# Nanobody design against a bacterial copper ion binding protein

The target is a bacterial copper ion binding protein.

Target sequence: MFKLNIEGMSCQHCVNTVTKILESMGNLKNIKVSLEDKAAYFEADKGGDFELIKAKVEEKGYKVTGWEEK

Starting nanobody, numbered sequentially along the chain: QVQLVESGGGLAKPGGSLRLSCVATGTIGRINIMGWYRQAPGKDRELVAEIDSDGTTEYADSVKGRFTISRDDAKNAVYLQMSDLKSEDTAVYYCNILDEDREEKGFSVYSYWGQGTRVTVSS

Predicted starting complex, target first:
């Protein structure tokens, strides 16, 4: 279980956009994105490609400030 | 806890039609975006079509003009009408929904997937 910290999500559309980016990775499971937590949660079978995830999320105008394994 | 059940896949000839259905059951909040993805052998999963809660749709370029997505919020269902089928449309088709958590003050979205339904287009 990973938590990805994200700044700049201010609305429902933002949350949906981030969720679809994470789904586009193809290998993430049990994806949840929370506006209140300013975070996305997911499982990654191969440990996740966080630099690619960060790049895709930031391409849409958000800021990835870090991640944690839970 | 949401379960997605896909149906309507099968064998078609080039130029033929199929209609895929996906019904969500269980503890459903508010379904925000519904969509169909596909994965052909040896390829990555790709978006086919999606429809949001206000009815706005998006389609992959390869299916525009041939496929139509629709949703029925009363049944928590999403459909894909596939027409003018081509061999390139052969894939396993997956239903995806983004379901909203409405029991808290914040806004959260959970992503759910079906098990897939196979579509084969061959002469």

All structures and effects on binding described here come from computation, not from measurement.

## Positions in CDR3 and CDR1

Trial 1 changes the binder's V to E at position 109 and S to N at position 111, and predicted affinity is lower. Both original CDR3 residues form backbone hydrogen bonds with the target, V109 with V33 and S111 with I31. V109 also rests against target V15, while S111 hydrogen-bonds to target E23. The variant cannot be placed reliably. A charge beside the nonpolar V15 is a plausible cause, though either substitution could be responsible.

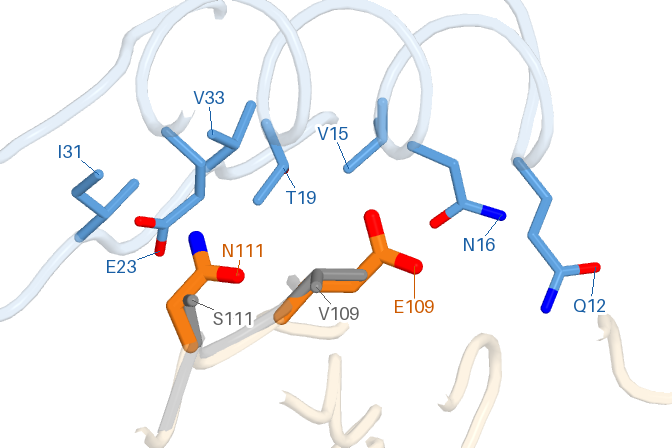
V to E at position 109 and S to N at position 111, laid onto the earlier pose near target V15, E23, I31 and V33, with old side chains gray, new ones orange and target residues blue. In every panel, a dashed line is a polar contact in that particular model; a bond that most other predictions lack is treated as absent in the text.

In trial 2, N to R at position 32 and S to A at position 108 come out behind in the prediction. The binder's N32, in CDR1, hydrogen-bonds to target N16, and its S108 lies against target S34. Arginine is much longer than asparagine and alanine lacks serine's hydroxyl, but with no dependable model of the complex, the effect of each is unclear.

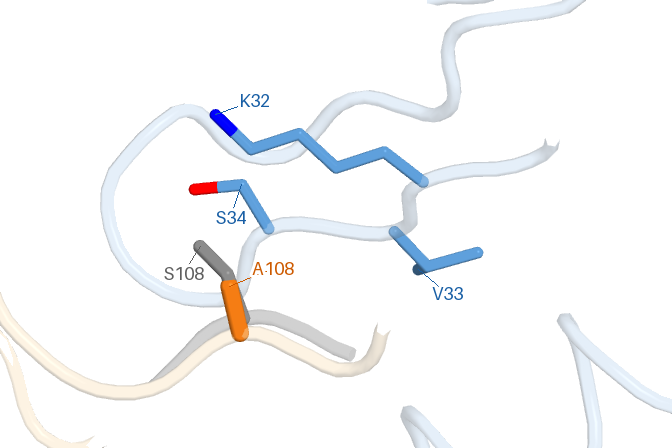
S to A at position 108, with target K32, V33 and S34.

Trial 3 makes a single CDR3 substitution, D to R at position 101, which is expected to enhance affinity greatly. Neither side chain keeps a consistent contact with the target. Elsewhere, the binder's framework R45 gains a salt bridge to target E23, while its E100 gains a hydrogen bond to target N16 and its V109 also reaches N16. The effect therefore seems indirect, perhaps through the shape of the acidic CDR3 loop or its overall charge. This variant becomes the working design.

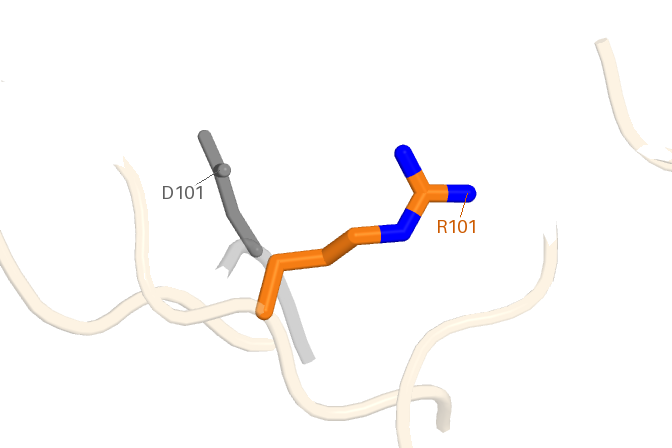
D to R at position 101, with no target residue near enough to be drawn.

## The target helix and the adjacent loop

Trial 4 pairs N to S at position 32 with L to I at position 98, and is predicted to bind much worse. The shorter serine only grazes target N16, where asparagine made a hydrogen bond. L98 touches both T19 and K20 on the target helix, whereas isoleucine keeps only T19. The recently gained contacts of binder R45 with E23 and V109 with N16 also disappear. Both substitutions seem to loosen the hold on the helix.

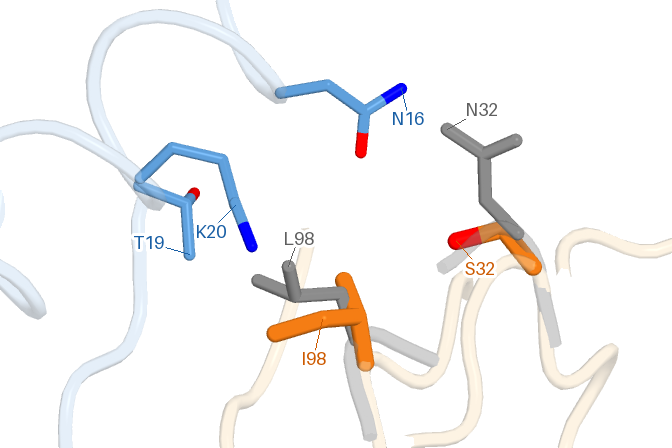
L to I at position 98 and N to S at position 32, with target N16, T19 and K20.

With I to V at position 33 and F to Y at position 107, trial 5 falls far behind in the prediction. Binder V33 still touches target K20. Y107, like the phenylalanine, sits against target Q12, V15 and L35 and keeps the backbone hydrogen bonds to L35 and E36. Binder R45 loses its salt bridge and V109 loses N16, hinting at a small shift, but the direct contacts do not explain so large a drop.

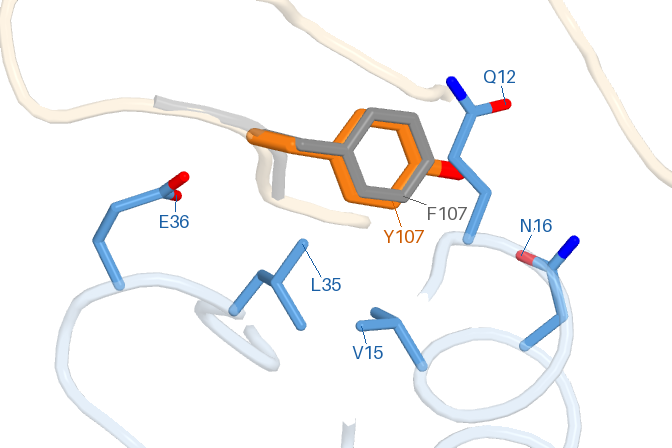
F to Y at position 107, with target Q12, V15, N16, L35 and E36.

Trial 6 tries L to M at position 98, and predicted affinity is essentially unchanged. The flexible methionine keeps leucine's contacts with target T19 and K20 and extends to E23. A mostly nonpolar side chain probably gains little from meeting a carboxylate. The working design keeps L98.

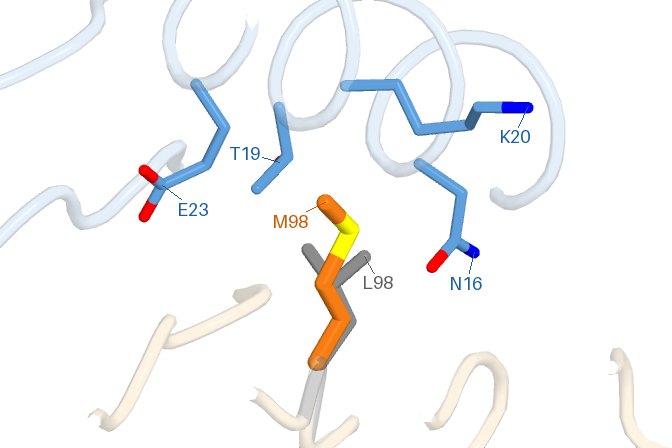
L to M at position 98, with target N16, T19, K20 and E23.

## CDR3 along the target strand

In trial 7, F to N at position 107 is expected to reduce affinity sharply. The binder's phenyl ring covers target V15 and L35 along with Q12, and with asparagine the model finds no convincing arrangement of the complex. A small polar amide is presumably a poor replacement for a broad ring on this largely nonpolar patch.

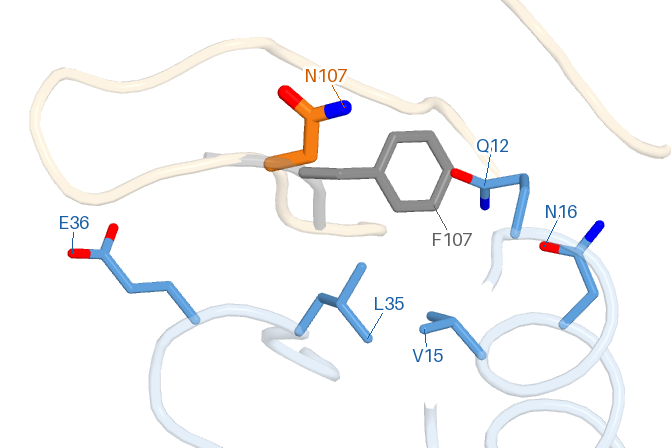
F to N at position 107, with target Q12, V15, N16, L35 and E36.

Trial 8 changes S to P at position 108, and predicted affinity is far lower. In the working design, serine touches target K32; proline touches both K32 and S34. However, the neighbouring F107 comes away from target Q12 and V15, and binder E100 loses its hydrogen bond to N16. New contacts from binder I33 and L98 to N16, and from K105 to E36, do not compensate. Proline's constrained backbone probably distorts the segment that positions F107.

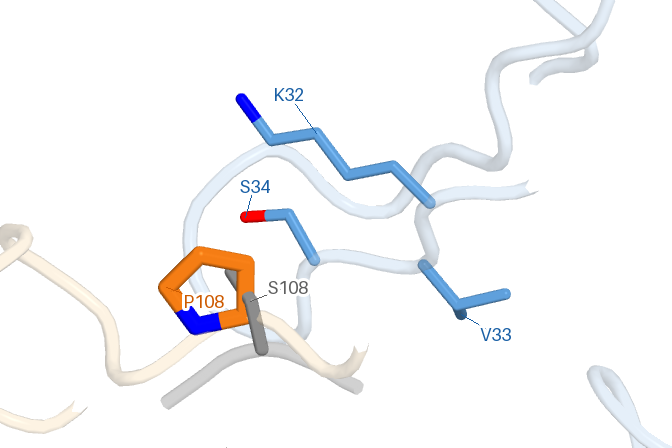
S to P at position 108, with target K32, V33 and S34.

Trial 9 combines R to E at position 101 with F to L at position 107, and is predicted to bind far worse. Position 101 still has no lasting contact with the target. L107 merely brushes target S34, L35 and E36, without the ring's packing or the backbone hydrogen bonds. Binder E100 and V109 both lose target N16, although I33 gains it. The missing ring and the return of an acid at 101 could each contribute.

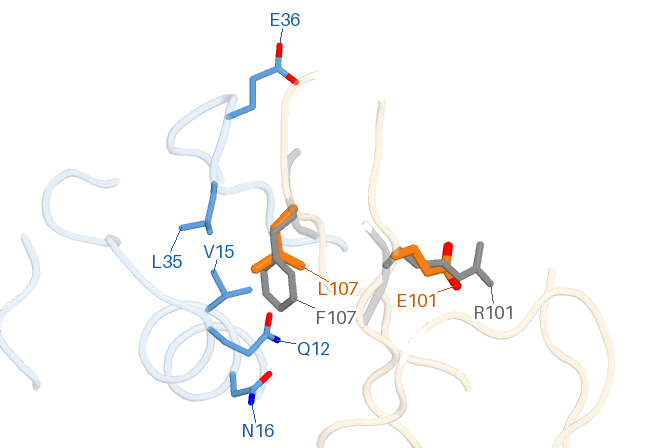
F to L at position 107 and R to E at position 101, with target Q12, V15, N16, L35 and E36.

For trial 10, E to H at position 100 and V to N at position 109 put the design well behind in the prediction. E100 had hydrogen-bonded to target N16, and V109 had nestled against target V15, N16 and T19. The new complex is too uncertain to interpret. As in trial 1, a polar residue at 109 accompanies the loss, which suggests a nonpolar preference, though neither trial isolates it.

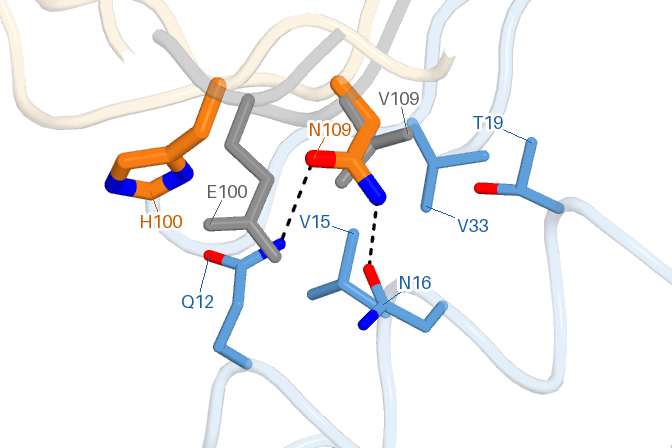
V to N at position 109 and E to H at position 100, with target Q12, V15, N16, T19 and V33.

Trial 11 introduces L to W at position 98 and S to Y at position 108, and predicted affinity drops steeply. Large rings replace the leucine against target T19 and K20 and the serine beside target K32. No reliable binding geometry emerges, and crowding at either site is possible.

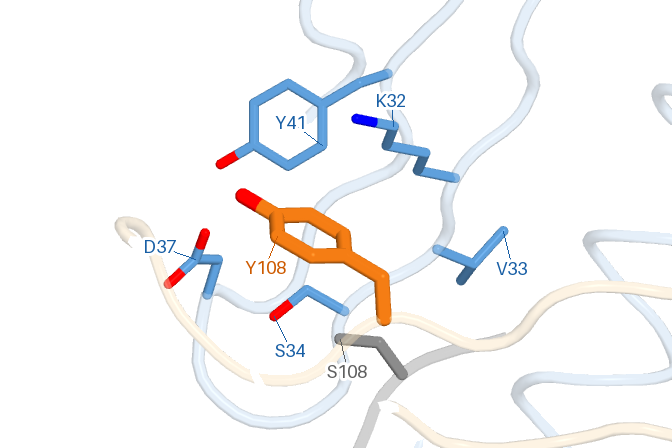
S to Y at position 108, with target K32, V33, S34, D37 and Y41.

In trial 12, S to K at position 108 on its own is predicted to bind much worse. The model again fails to settle on a complex. Since serine lies next to target K32, a long, positively charged side chain may suffer from both crowding and repulsion.

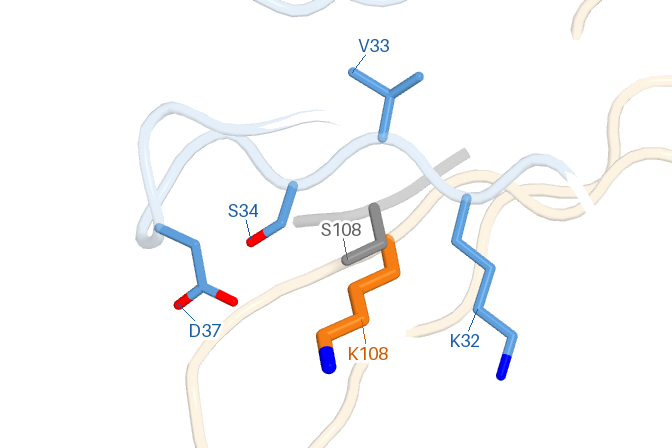
S to K at position 108, with target K32, V33, S34 and D37.

Trial 13 tests S to N at position 108, which comes out about level in the prediction. Asparagine keeps the contact with target K32 and adds packing and a hydrogen bond with S34, while binder Y110 loses its hydrogen bond to K32. These changes may offset each other. The position appears to accept a compact, neutral, polar residue, and serine stays.

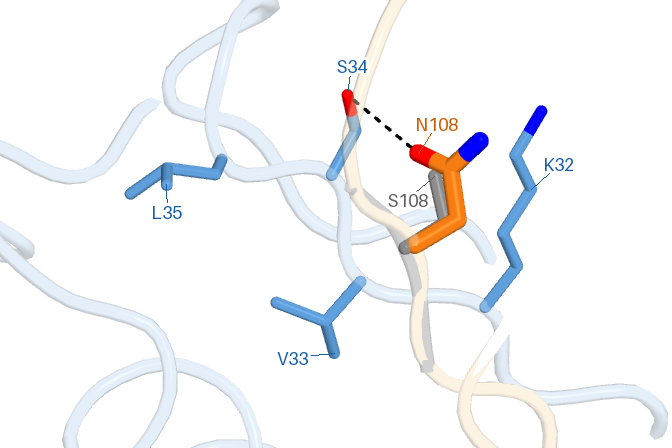
S to N at position 108, with target K32, V33, S34 and L35.

Trial 14 makes E to D at position 100 and F to L at position 107, and is expected to reduce affinity substantially. There is no trustworthy structure to inspect. The shorter aspartate might not reach target N16, and leucine offers less surface to target Q12, V15 and L35 than the ring does. This agrees with trial 9, although leucine again has a partner substitution.

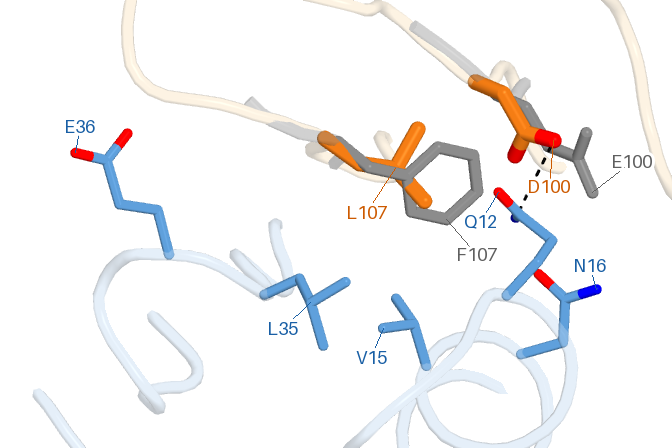
F to L at position 107 and E to D at position 100, with target Q12, V15, N16, L35 and E36.

## CDR2 and target K20

Trial 15 changes E to L at position 50 and D to E at position 52, and comes out ahead in the prediction. Previously, binder E50 formed a salt bridge with target K20 and D52 had no regular contact. Now L50 lies against K20 and the longer E52 takes over the salt bridge. The pair plausibly suits both parts of a lysine, its hydrocarbon stem and its charged tip. Both substitutions enter the working design.

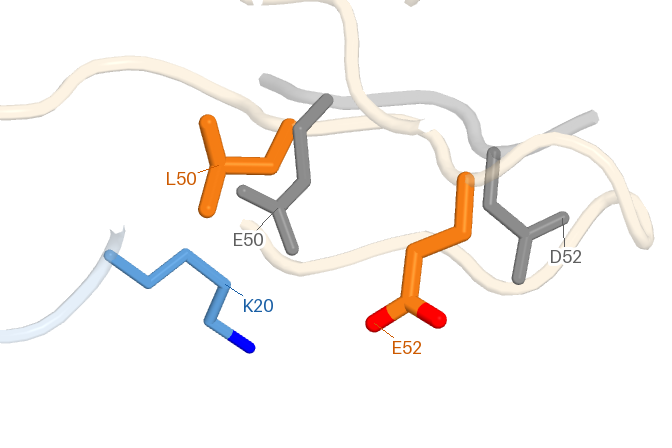
E to L at position 50 and D to E at position 52, with target K20.

## CDR3 around target N16 and E23

With L to H at position 98 and K to S at position 105, trial 16 has higher predicted affinity. H98 keeps leucine's contacts with target T19 and K20, and adds packing and hydrogen bonds with N16 and E23. Binder N96 also gains a hydrogen bond to E23. Position 105 stays peripheral: lysine skims target E36 and D37, and serine only E36. The gain comes despite losing the salt bridges from binder R45 and E52, and N32's packing against N16. Histidine's polar ring is the likelier cause, as it matches this polar helix face, but it is not tested alone. Both substitutions are carried forward.

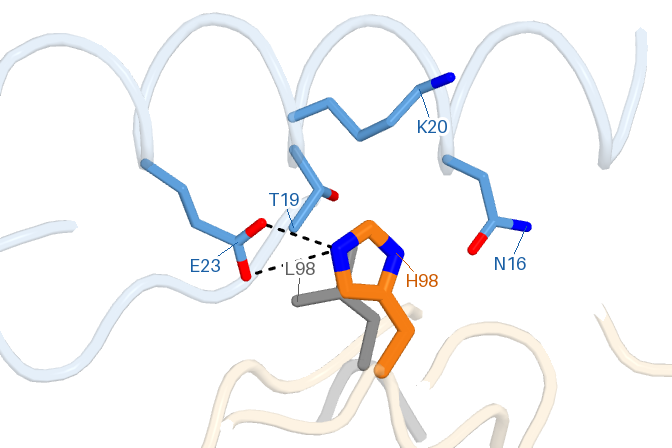
L to H at position 98, with target N16, T19, K20 and E23.

Trial 17 combines E to G at position 100 with F to Y at position 107, and is predicted to bind worse. Y107 retains the phenylalanine's contacts, but glycine gives up the hydrogen bond to target N16. Binder H98 also loses N16, and N96 loses its bond to E23. Binder N32 regains packing with N16, and R45 and W113 regain their bonds to E23, without making up the difference. E100 may help organize the contacts around N16, though tyrosine could share the blame.

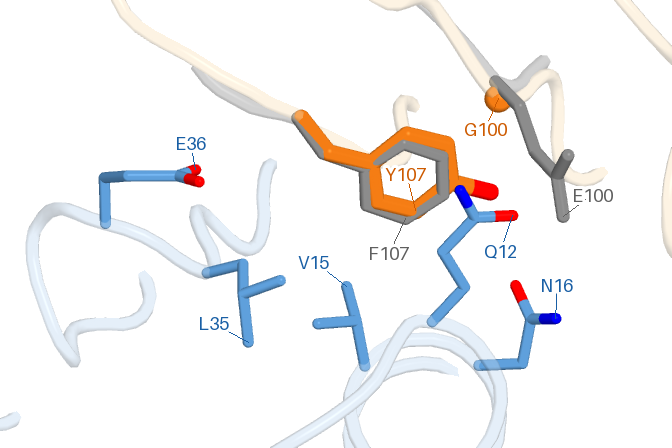
F to Y at position 107 and E to G at position 100, with target Q12, V15, N16, L35 and E36.

## The interface as a whole

The best design is the one from trial 16, with a confidently modelled interface and far higher predicted affinity than the start. It carries E to L at position 50, D to E at position 52, L to H at position 98, R in place of D at position 101, and K to S at position 105.

Final sequence: QVQLVESGGGLAKPGGSLRLSCVATGTIGRINIMGWYRQAPGKDRELVALIESDGTTEYADSVKGRFTISRDDAKNAVYLQMSDLKSEDTAVYYCNIHDERREESGFSVYSYWGQGTRVTVSS

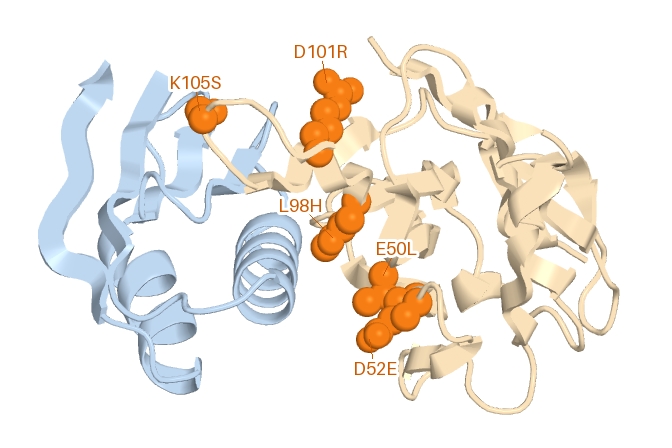
The whole final complex, with the target pale blue, the binder pale orange and side chains that differ from the start as orange spheres.

The predictions favor a CDR3 that runs along the target strand, with backbone hydrogen bonds from binder positions 107, 109 and 111 to target L35, V33 and I31. They favor phenylalanine at 107 over the V15 and L35 patch, a compact neutral polar residue at 108, and keeping the nonpolar V109. Binder Y110 and S111 supply hydrogen bonds to target K32 and E23.

On the helix, the predictions favor polar partners for target N16 and E23, provided by binder N96, H98 and E100, with I33 against target K20. They also favor arginine over aspartate at 101, despite its lack of direct contact. L50 and E52 are favored as a pair, though their contacts with K20 are not evident in the final model.

The clearest things to avoid, by prediction, are asparagine at 107 and proline or lysine at 108. Leucine or tyrosine at 107, polar residues at 109, tryptophan at 98 and replacements for E100 also look unfavorable, but that evidence comes only from paired substitutions.